Student: The target is a DUF3253 domain-containing protein from Aquiflexum gelatinilyticum.

Target sequence: MANFPDSENPNILTLAIMEMCRVRKGEEFRPEDVVKWLFPESWEYFVEDVHAAMDDLQKKGKIEVLENGEPVCSEGFANADLRIRSKS

Starting nanobody sequence: QVQLVESGGGLVQPGRSLRLSCAASGYTISDSLVAWYRQAPGKQRELVASIFSSGTTYYADSVKGRFTISRDNGKNTVYLQMNSLKPEDTAVYYCNVPEINYWGQGTQVTVSS

Backbone model:
Amino acid sequence: MANFPDSENPNILTLAIMEMCRVRKGEEFRPEDVVKWLFPESWEYFVEDVHAAMDDLQKKGKIEVLENGEPVCSEGFANADLRIRSKS
Amino acid sequence: QVQLVESGGGLVQPGRSLRLSCAASGYTISDSLVAWYRQAPGKQRELVASIFSSGTTYYADSVKGRFTISRDNGKNTVYLQMNSLKPEDTAVYYCNVPEINYWGQGTQVTVSS
Repeated sequence: MANFPDSENPNILTLAIMEMCRVRKGEEFRPEDVVKWLFPESWEYFVEDVHAAMDDLQKKGKIEVLENGEPVCSEGFANADLRIRSKS
Repeated sequence: QVQLVESGGGLVQPGRSLRLSCAASGYTISDSLVAWYRQAPGKQRELVASIFSSGTTYYADSVKGRFTISRDNGKNTVYLQMNSLKPEDTAVYYCNVPEINYWGQGTQVTVSS
């Protein structure tokens, strides 16, 4: 509870997605990879939150979201096999 | 070979301060996400504070206002300044560079009267 992102801080998951974009240098990754990265023992509890952060970043034009290798519009499916890539 | 060495832990009374260090060798952490975690007995390891490559910092609510994470690039070291320590801060503290999935050995912090 105390370690969850909240609206009063920069969203840690937003920051982490952008950081992984930098580290992966254009290679795609799953949103789950981000929360496994930060919260290796409790990542399942953050899956909904990381998808929300992903959707927000896509809406703002900061990242690409892919489904089956194809870019998708904003509001992607929460249970789909989604991948993230930096915009280039 | 990459090494992360935590130091600065110890036994202190409530209300006192400690400064933890995470010194890196074999890897330059100045442009990396570095995070401090802690694990209390019987609990899962939890994120305490992070400093991102941009310099932006994050703190868990339980430590916000009391702990400060900082970086000294000249020494390839990240610090966790822990003020106003409470018994609930008792834990083994680990630094981690998630980018390379590397963990230090941990340093024990015990806050007890």

All structures and outcomes here are computed predictions, untested by experiment.

Does L33->F make the binder stick better to the target?

Tutor: No, predicted binding stays roughly where it was, so the parent sequence stands. Numbering sequentially along each chain, L33 is in the binder's CDR1. It lies against target E19 and W37, with a backbone hydrogen bond to E19. Phenylalanine keeps that packing and reaches target L38 but loses the bond, perhaps an even trade.

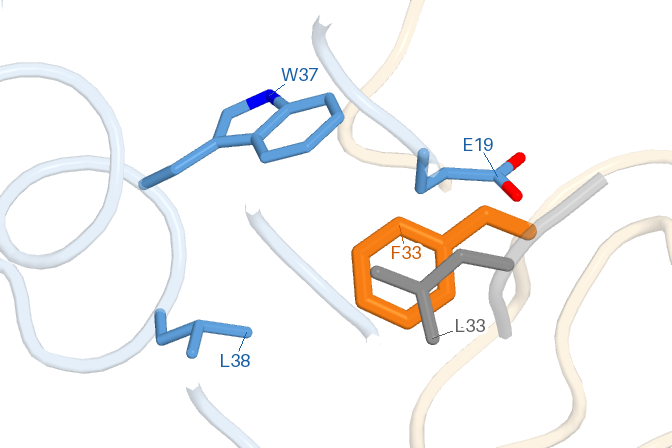
L33->F beside target E19, W37 and L38, with the old side chain gray, the new one orange and target residues blue. Each close-up shows one of several predicted models, with close polar atoms joined by dashes; the text follows the consensus of the predictions, so the two can differ.

Student: Is Y58->D with Y59->N, both in CDR2, a gain, a loss or neutral?

Tutor: A predicted gain, and both changes enter the parent sequence. Aspartate rests on target I12 as tyrosine did, while position 59 goes from grazing target N9 to having no lasting contact. These contacts don't explain the improvement, and neither change can be credited alone.

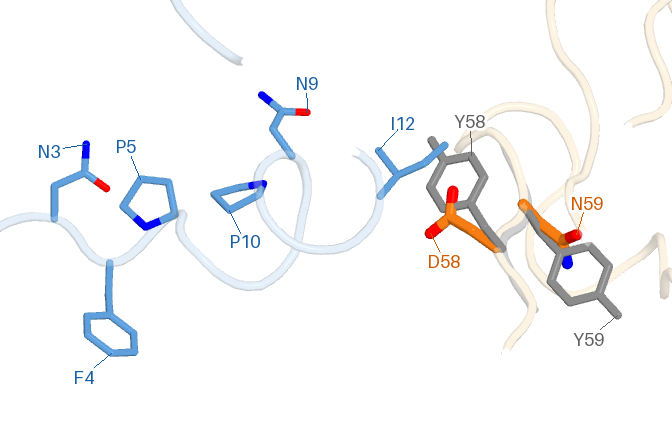
Y58->D and Y59->N, with target residues including N9, P10 and I12.

Student: Does T56->I with P98->N help or harm?

Tutor: It harms predicted binding greatly, leaving no reliable placement for the binder. In the parent sequence, T56 in CDR2 touches target L15, while P98 in CDR3 sits against target W37 and hydrogen-bonds to it through the backbone. Either change could disturb its patch.

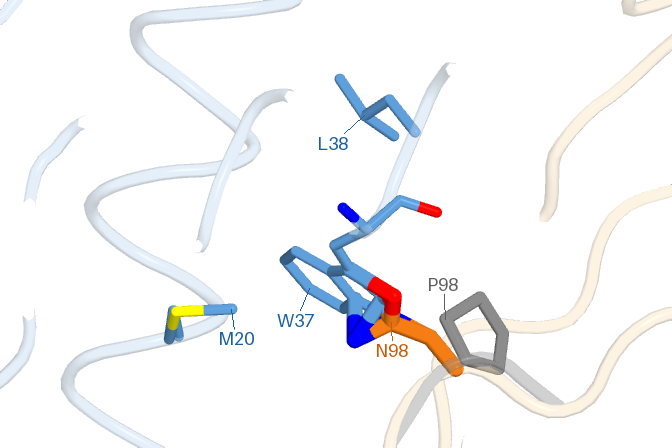
P98->N near target M20, W37 and L38.

Student: Does S53->P with P98->G improve binding?

Tutor: No, predicted binding is far worse, with no convincing complex. S53 in CDR2 hydrogen-bonds to target E19 and R22, and its backbone also bonds to E19. Proline has neither a hydroxyl nor a backbone NH, while glycine at 98 removes the ring that met target W37. Both could contribute.

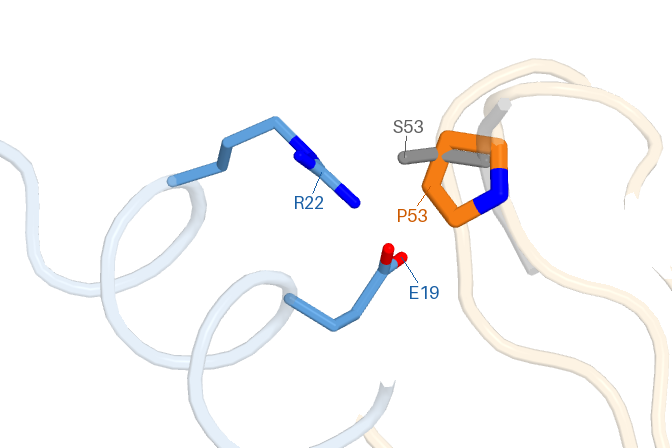
S53->P laid onto the parent sequence's pose, beside target E19 and R22.

Student: How would you label L33->T with S53->H?

Tutor: A large predicted loss, with the binder's position left uncertain. Threonine offers target W37 less nonpolar surface than leucine, and histidine may be too bulky where serine meets target E19 and R22. This step cannot separate the two.

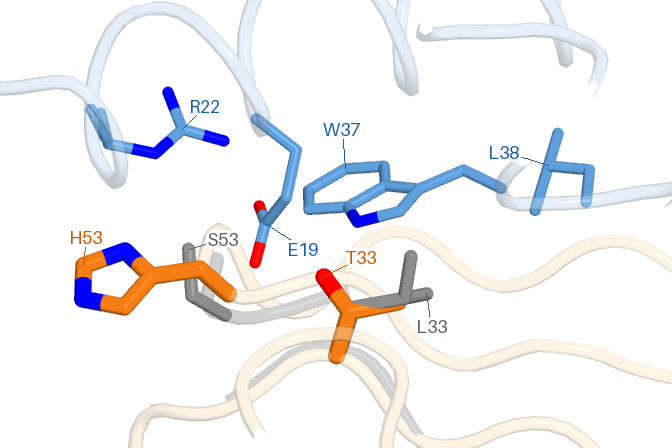
L33->T and S53->H laid onto the parent sequence's pose, near target E19, R22, W37 and L38.

Student: Does S53->K alone help or harm?

Tutor: It harms predicted binding severely, and no dependable pose emerges. Lysine might seem a good partner for target E19, but the positive target R22 is there too. A small hydroxyl can donate a hydrogen bond to one and accept from the other, which a long, charged side chain probably cannot replace.

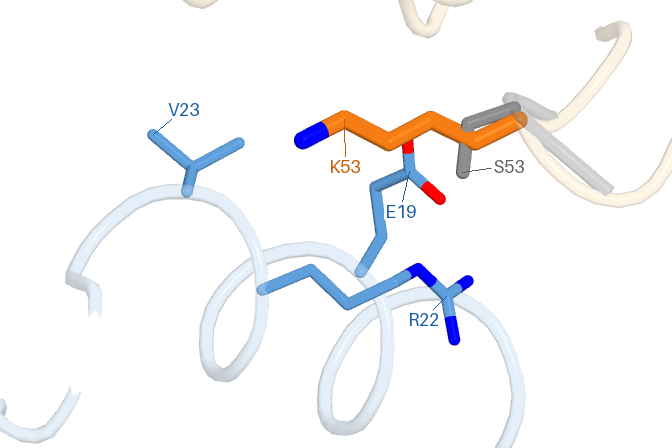
S53->K laid onto the parent sequence's pose, beside target E19, R22 and V23.

Student: Does D58->Y with P98->M make the binder stick better?

Tutor: No, predicted binding is worse. The restored tyrosine still touches target I12. Methionine lies against target W37 and reaches M20, but the backbone bond from 98 disappears. Binder Y37 and N96 gain hydrogen bonds with target W37, while binder E99 stops packing against it. The added contacts don't ensure improvement, and either change could be responsible.

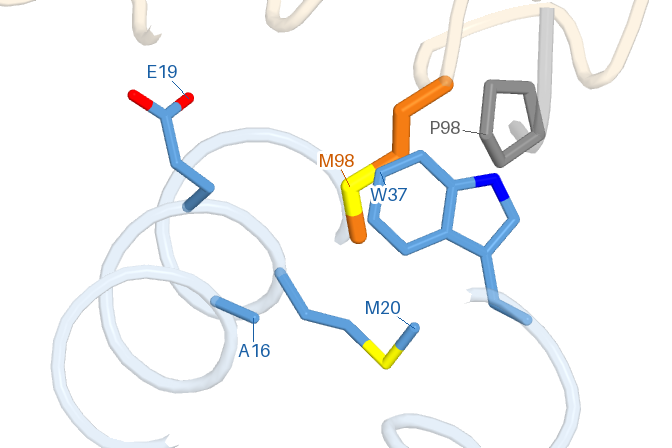
P98->M near target A16, E19, M20 and W37.

Student: Is S32->G, in CDR1, a gain, a loss or neutral?

Tutor: A predicted gain, so G32 joins the parent sequence. Serine only brushed target E19, and glycine only brushes E19 and V23. The larger difference is at binder E99, which now packs against target R24, forms a salt bridge with it and hydrogen-bonds to target W37. Glycine's small size or flexibility may let the neighbouring CDR3 settle differently.

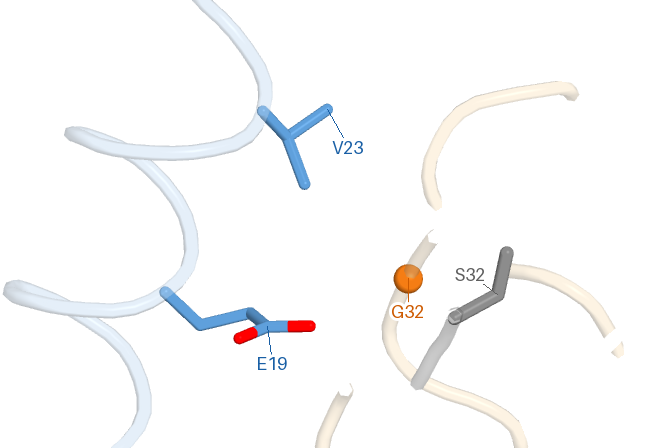
S32->G near target E19 and V23.

Student: Tell me plainly whether G32->P with S50->G helps or harms.

Tutor: It harms predicted binding badly. Proline just skims target E19 and R22, and position 50 loses its faint touch on target I12. Binder L47, D58 and P98 gain contacts, but E99 loses its links to target R24 and its hydrogen bond to W37. A stiffer CDR1 may undo that arrangement, though the change at 50 could also matter.

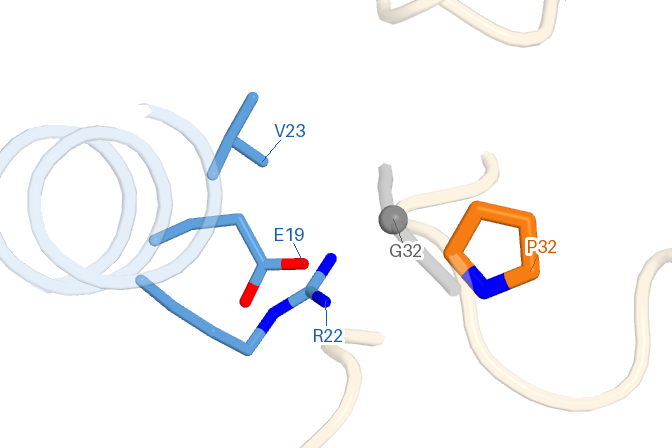
G32->P near target E19, R22 and V23.

Student: Does L33->K with D58->N improve binding?

Tutor: No, predicted binding is much worse, and the binder has no clear placement. Lysine puts a charge where leucine lay against target E19 and W37, which may cost more than any attraction to E19 repays. Asparagine also removes a charge beside target I12, so the cause is unresolved.

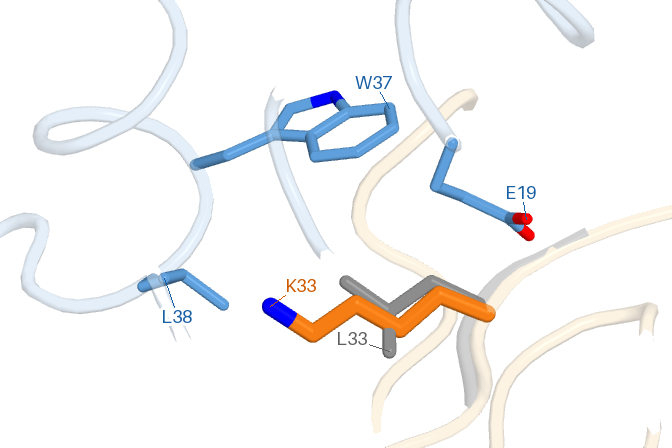
L33->K laid onto the parent sequence's pose, near target E19, W37 and L38.

Student: What label does L33->N with P98->T get?

Tutor: A large predicted loss, and the binder sits differently. Position 33 gives up target E19 and touches W37 and L38. Position 98 leaves target W37 for L38 and F39, hydrogen-bonding to the L38 backbone. Making both side chains polar may remove the nonpolar surface that held the earlier orientation.

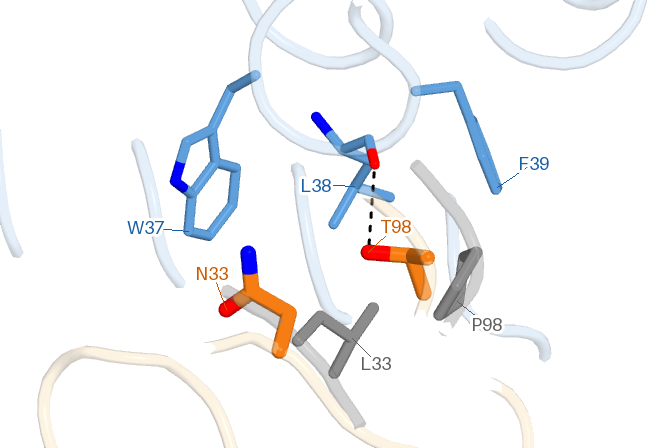
L33->N and P98->T, with the old binder laid onto the new pose, near target W37, L38 and F39.

Student: Does I29->V help or harm?

Tutor: Neither, really, in the prediction, so the parent sequence keeps I29. Neither side chain makes a persistent target contact at this CDR1 position, so trimming one carbon probably goes unnoticed at the interface.

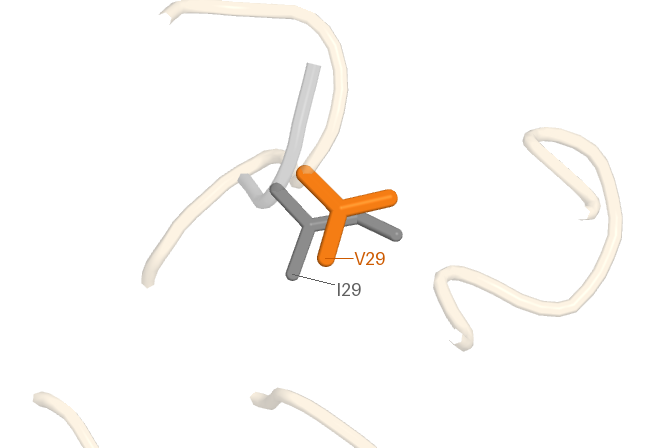
I29->V, with no target residue close enough to be drawn.

Student: Does D31->Y with E99->L make the binder stick better?

Tutor: No, predicted binding falls sharply. In CDR1, position 31 trades a glancing touch on target V23 for a backbone hydrogen bond to target R22. Leucine at 99 keeps only V23, losing the salt bridge to target R24 and the hydrogen bond to W37. Losing the carboxylate is a plausible cause, although this step doesn't isolate it.

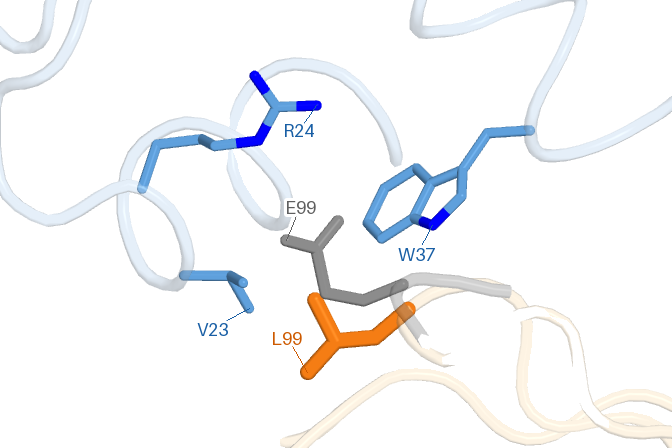
E99->L near target V23, R24 and W37.

Student: Is L33->F with P98->K a gain, a loss or neutral?

Tutor: A predicted gain, and both are carried into the parent sequence. F33 again exchanges the backbone bond to target E19 for packing on L38. Proline merely lay against target W37, whereas K98 also makes two hydrogen bonds with it, one through its own backbone and one to the tryptophan's. Binder E99 switches its salt bridge from target R24 to R22, though it comes near the like-charged E19. Since L33->F was neutral earlier, lysine may be the larger contributor, but it never appears alone.

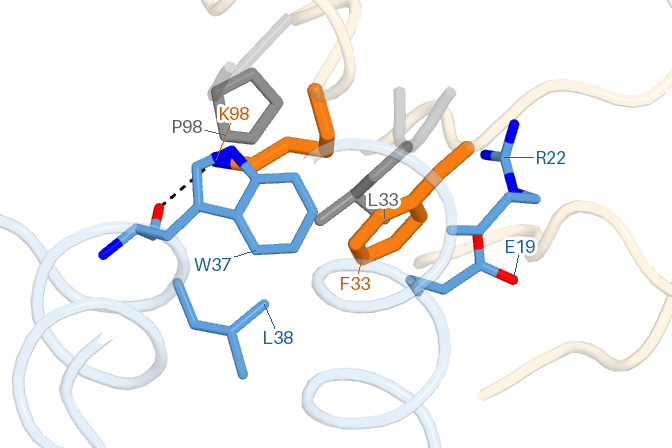
L33->F and P98->K beside target E19, R22, W37 and L38.

Student: Does S53->R help or harm?

Tutor: It harms predicted binding greatly. The backbone bond to target E19 survives, but serine's side-chain bonds to E19 and R22 vanish, and arginine brings its positive charge up against R22. As with lysine, a long, basic residue seems unable to stand in for the hydroxyl.

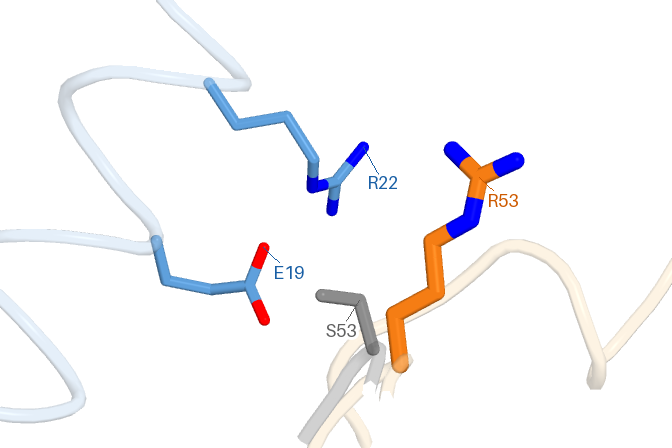
S53->R beside target E19 and R22.

Student: Does F33->H with S53->D improve binding?

Tutor: No, predicted binding is far worse, with no trustworthy pose. Histidine is more polar than the phenylalanine lying against target W37 and L38. Aspartate could attract target R22 but would face the negative E19. Either mismatch might be responsible.

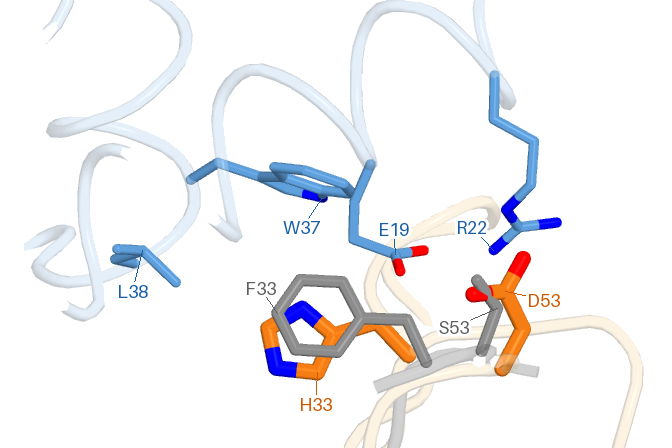
F33->H and S53->D laid onto the parent sequence's pose, near target E19, R22, W37 and L38.

Student: How would you label F52->H with S53->Q?

Tutor: A large predicted loss, again without a well-defined complex. F52 in CDR2 covers target L15 and E19, and histidine is less suited to leucine's oily surface. Glutamine can form hydrogen bonds, but may be too long to reproduce serine's with target E19 and R22. Their separate effects are unknown.

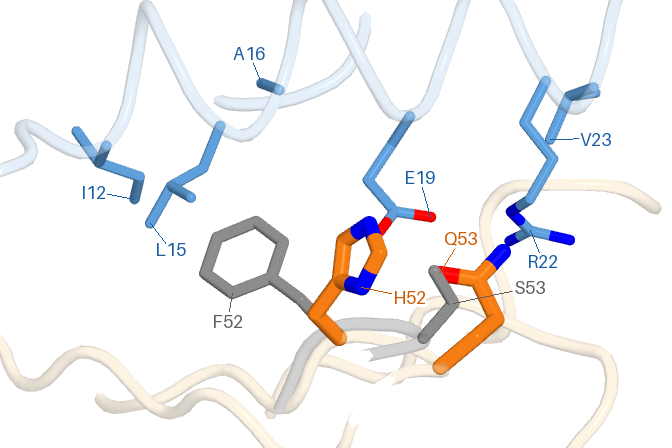
F52->H and S53->Q laid onto the parent sequence's pose, near target residues including L15, E19 and R22.

Student: Tell me plainly whether E99->I helps or harms.

Tutor: It harms predicted binding severely. Isoleucine keeps target V23 and removes the like-charge pairing with E19, but loses the salt bridge and packing with R22. Binder Q44 also loses its hydrogen bond to the backbone of target E41. Together with the leucine variant, this suggests that pairing with a target arginine is worth more here than nonpolar contact.

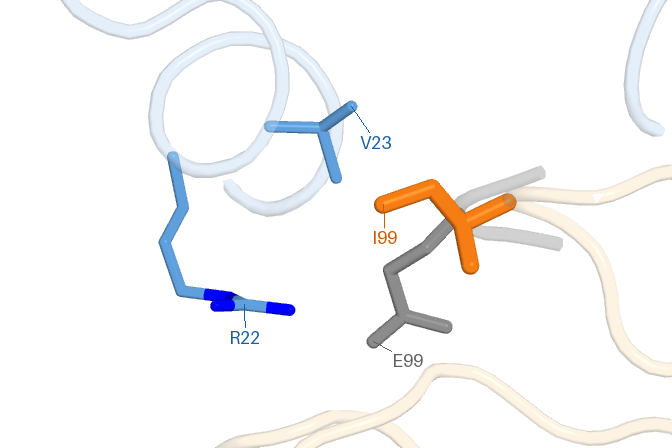
E99->I beside target R22 and V23.

Student: Which design comes out best overall?

Tutor: The one carrying S32->G, L33->F, Y58->D, Y59->N and P98->K. It is predicted to bind far better than the starting nanobody, with a confidently modelled interface.

Final sequence: QVQLVESGGGLVQPGRSLRLSCAASGYTISDGFVAWYRQAPGKQRELVASIFSSGTTDNADSVKGRFTISRDNGKNTVYLQMNSLKPEDTAVYYCNVKEINYWGQGTQVTVSS

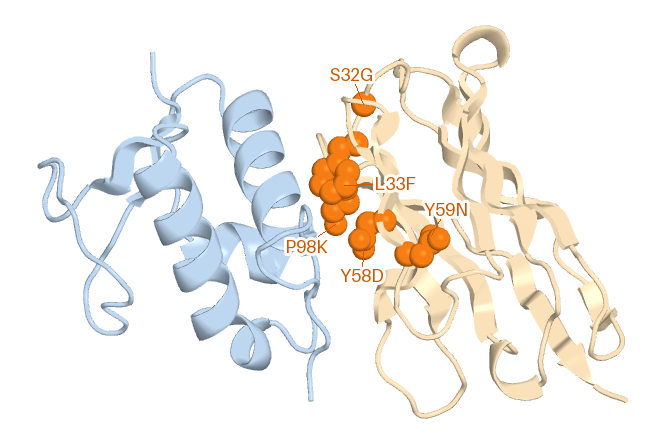
The whole final complex, with the target pale blue, the binder pale orange and side chains that differ from the start as orange spheres.

Student: What does this target want from a binder?

Tutor: The predictions favor a small hydroxyl at binder position 53, bridging target E19 and R22, and an acid at 99 to pair with a target arginine. Around target W37 and L38, they favor leucine or phenylalanine at 33, with phenylalanine plus K98 the best combination seen. Glycine suits 32. D58, beside target I12, is favored together with N59, for unclear reasons.

Binder F52 supplies a nonpolar ring against target L15. The framework contributes too: binder Y37 meets target L38, L47 meets F39, and Q44 and R45 hydrogen-bond to E41, though none of these four is varied here.

The clearest things to avoid are long, basic residues at 53 and a nonpolar replacement at 99. Every other substitute at 53, every polar or charged residue at 33, and proline at 32 also accompany large predicted losses, but always alongside a second change, so those warnings are less certain.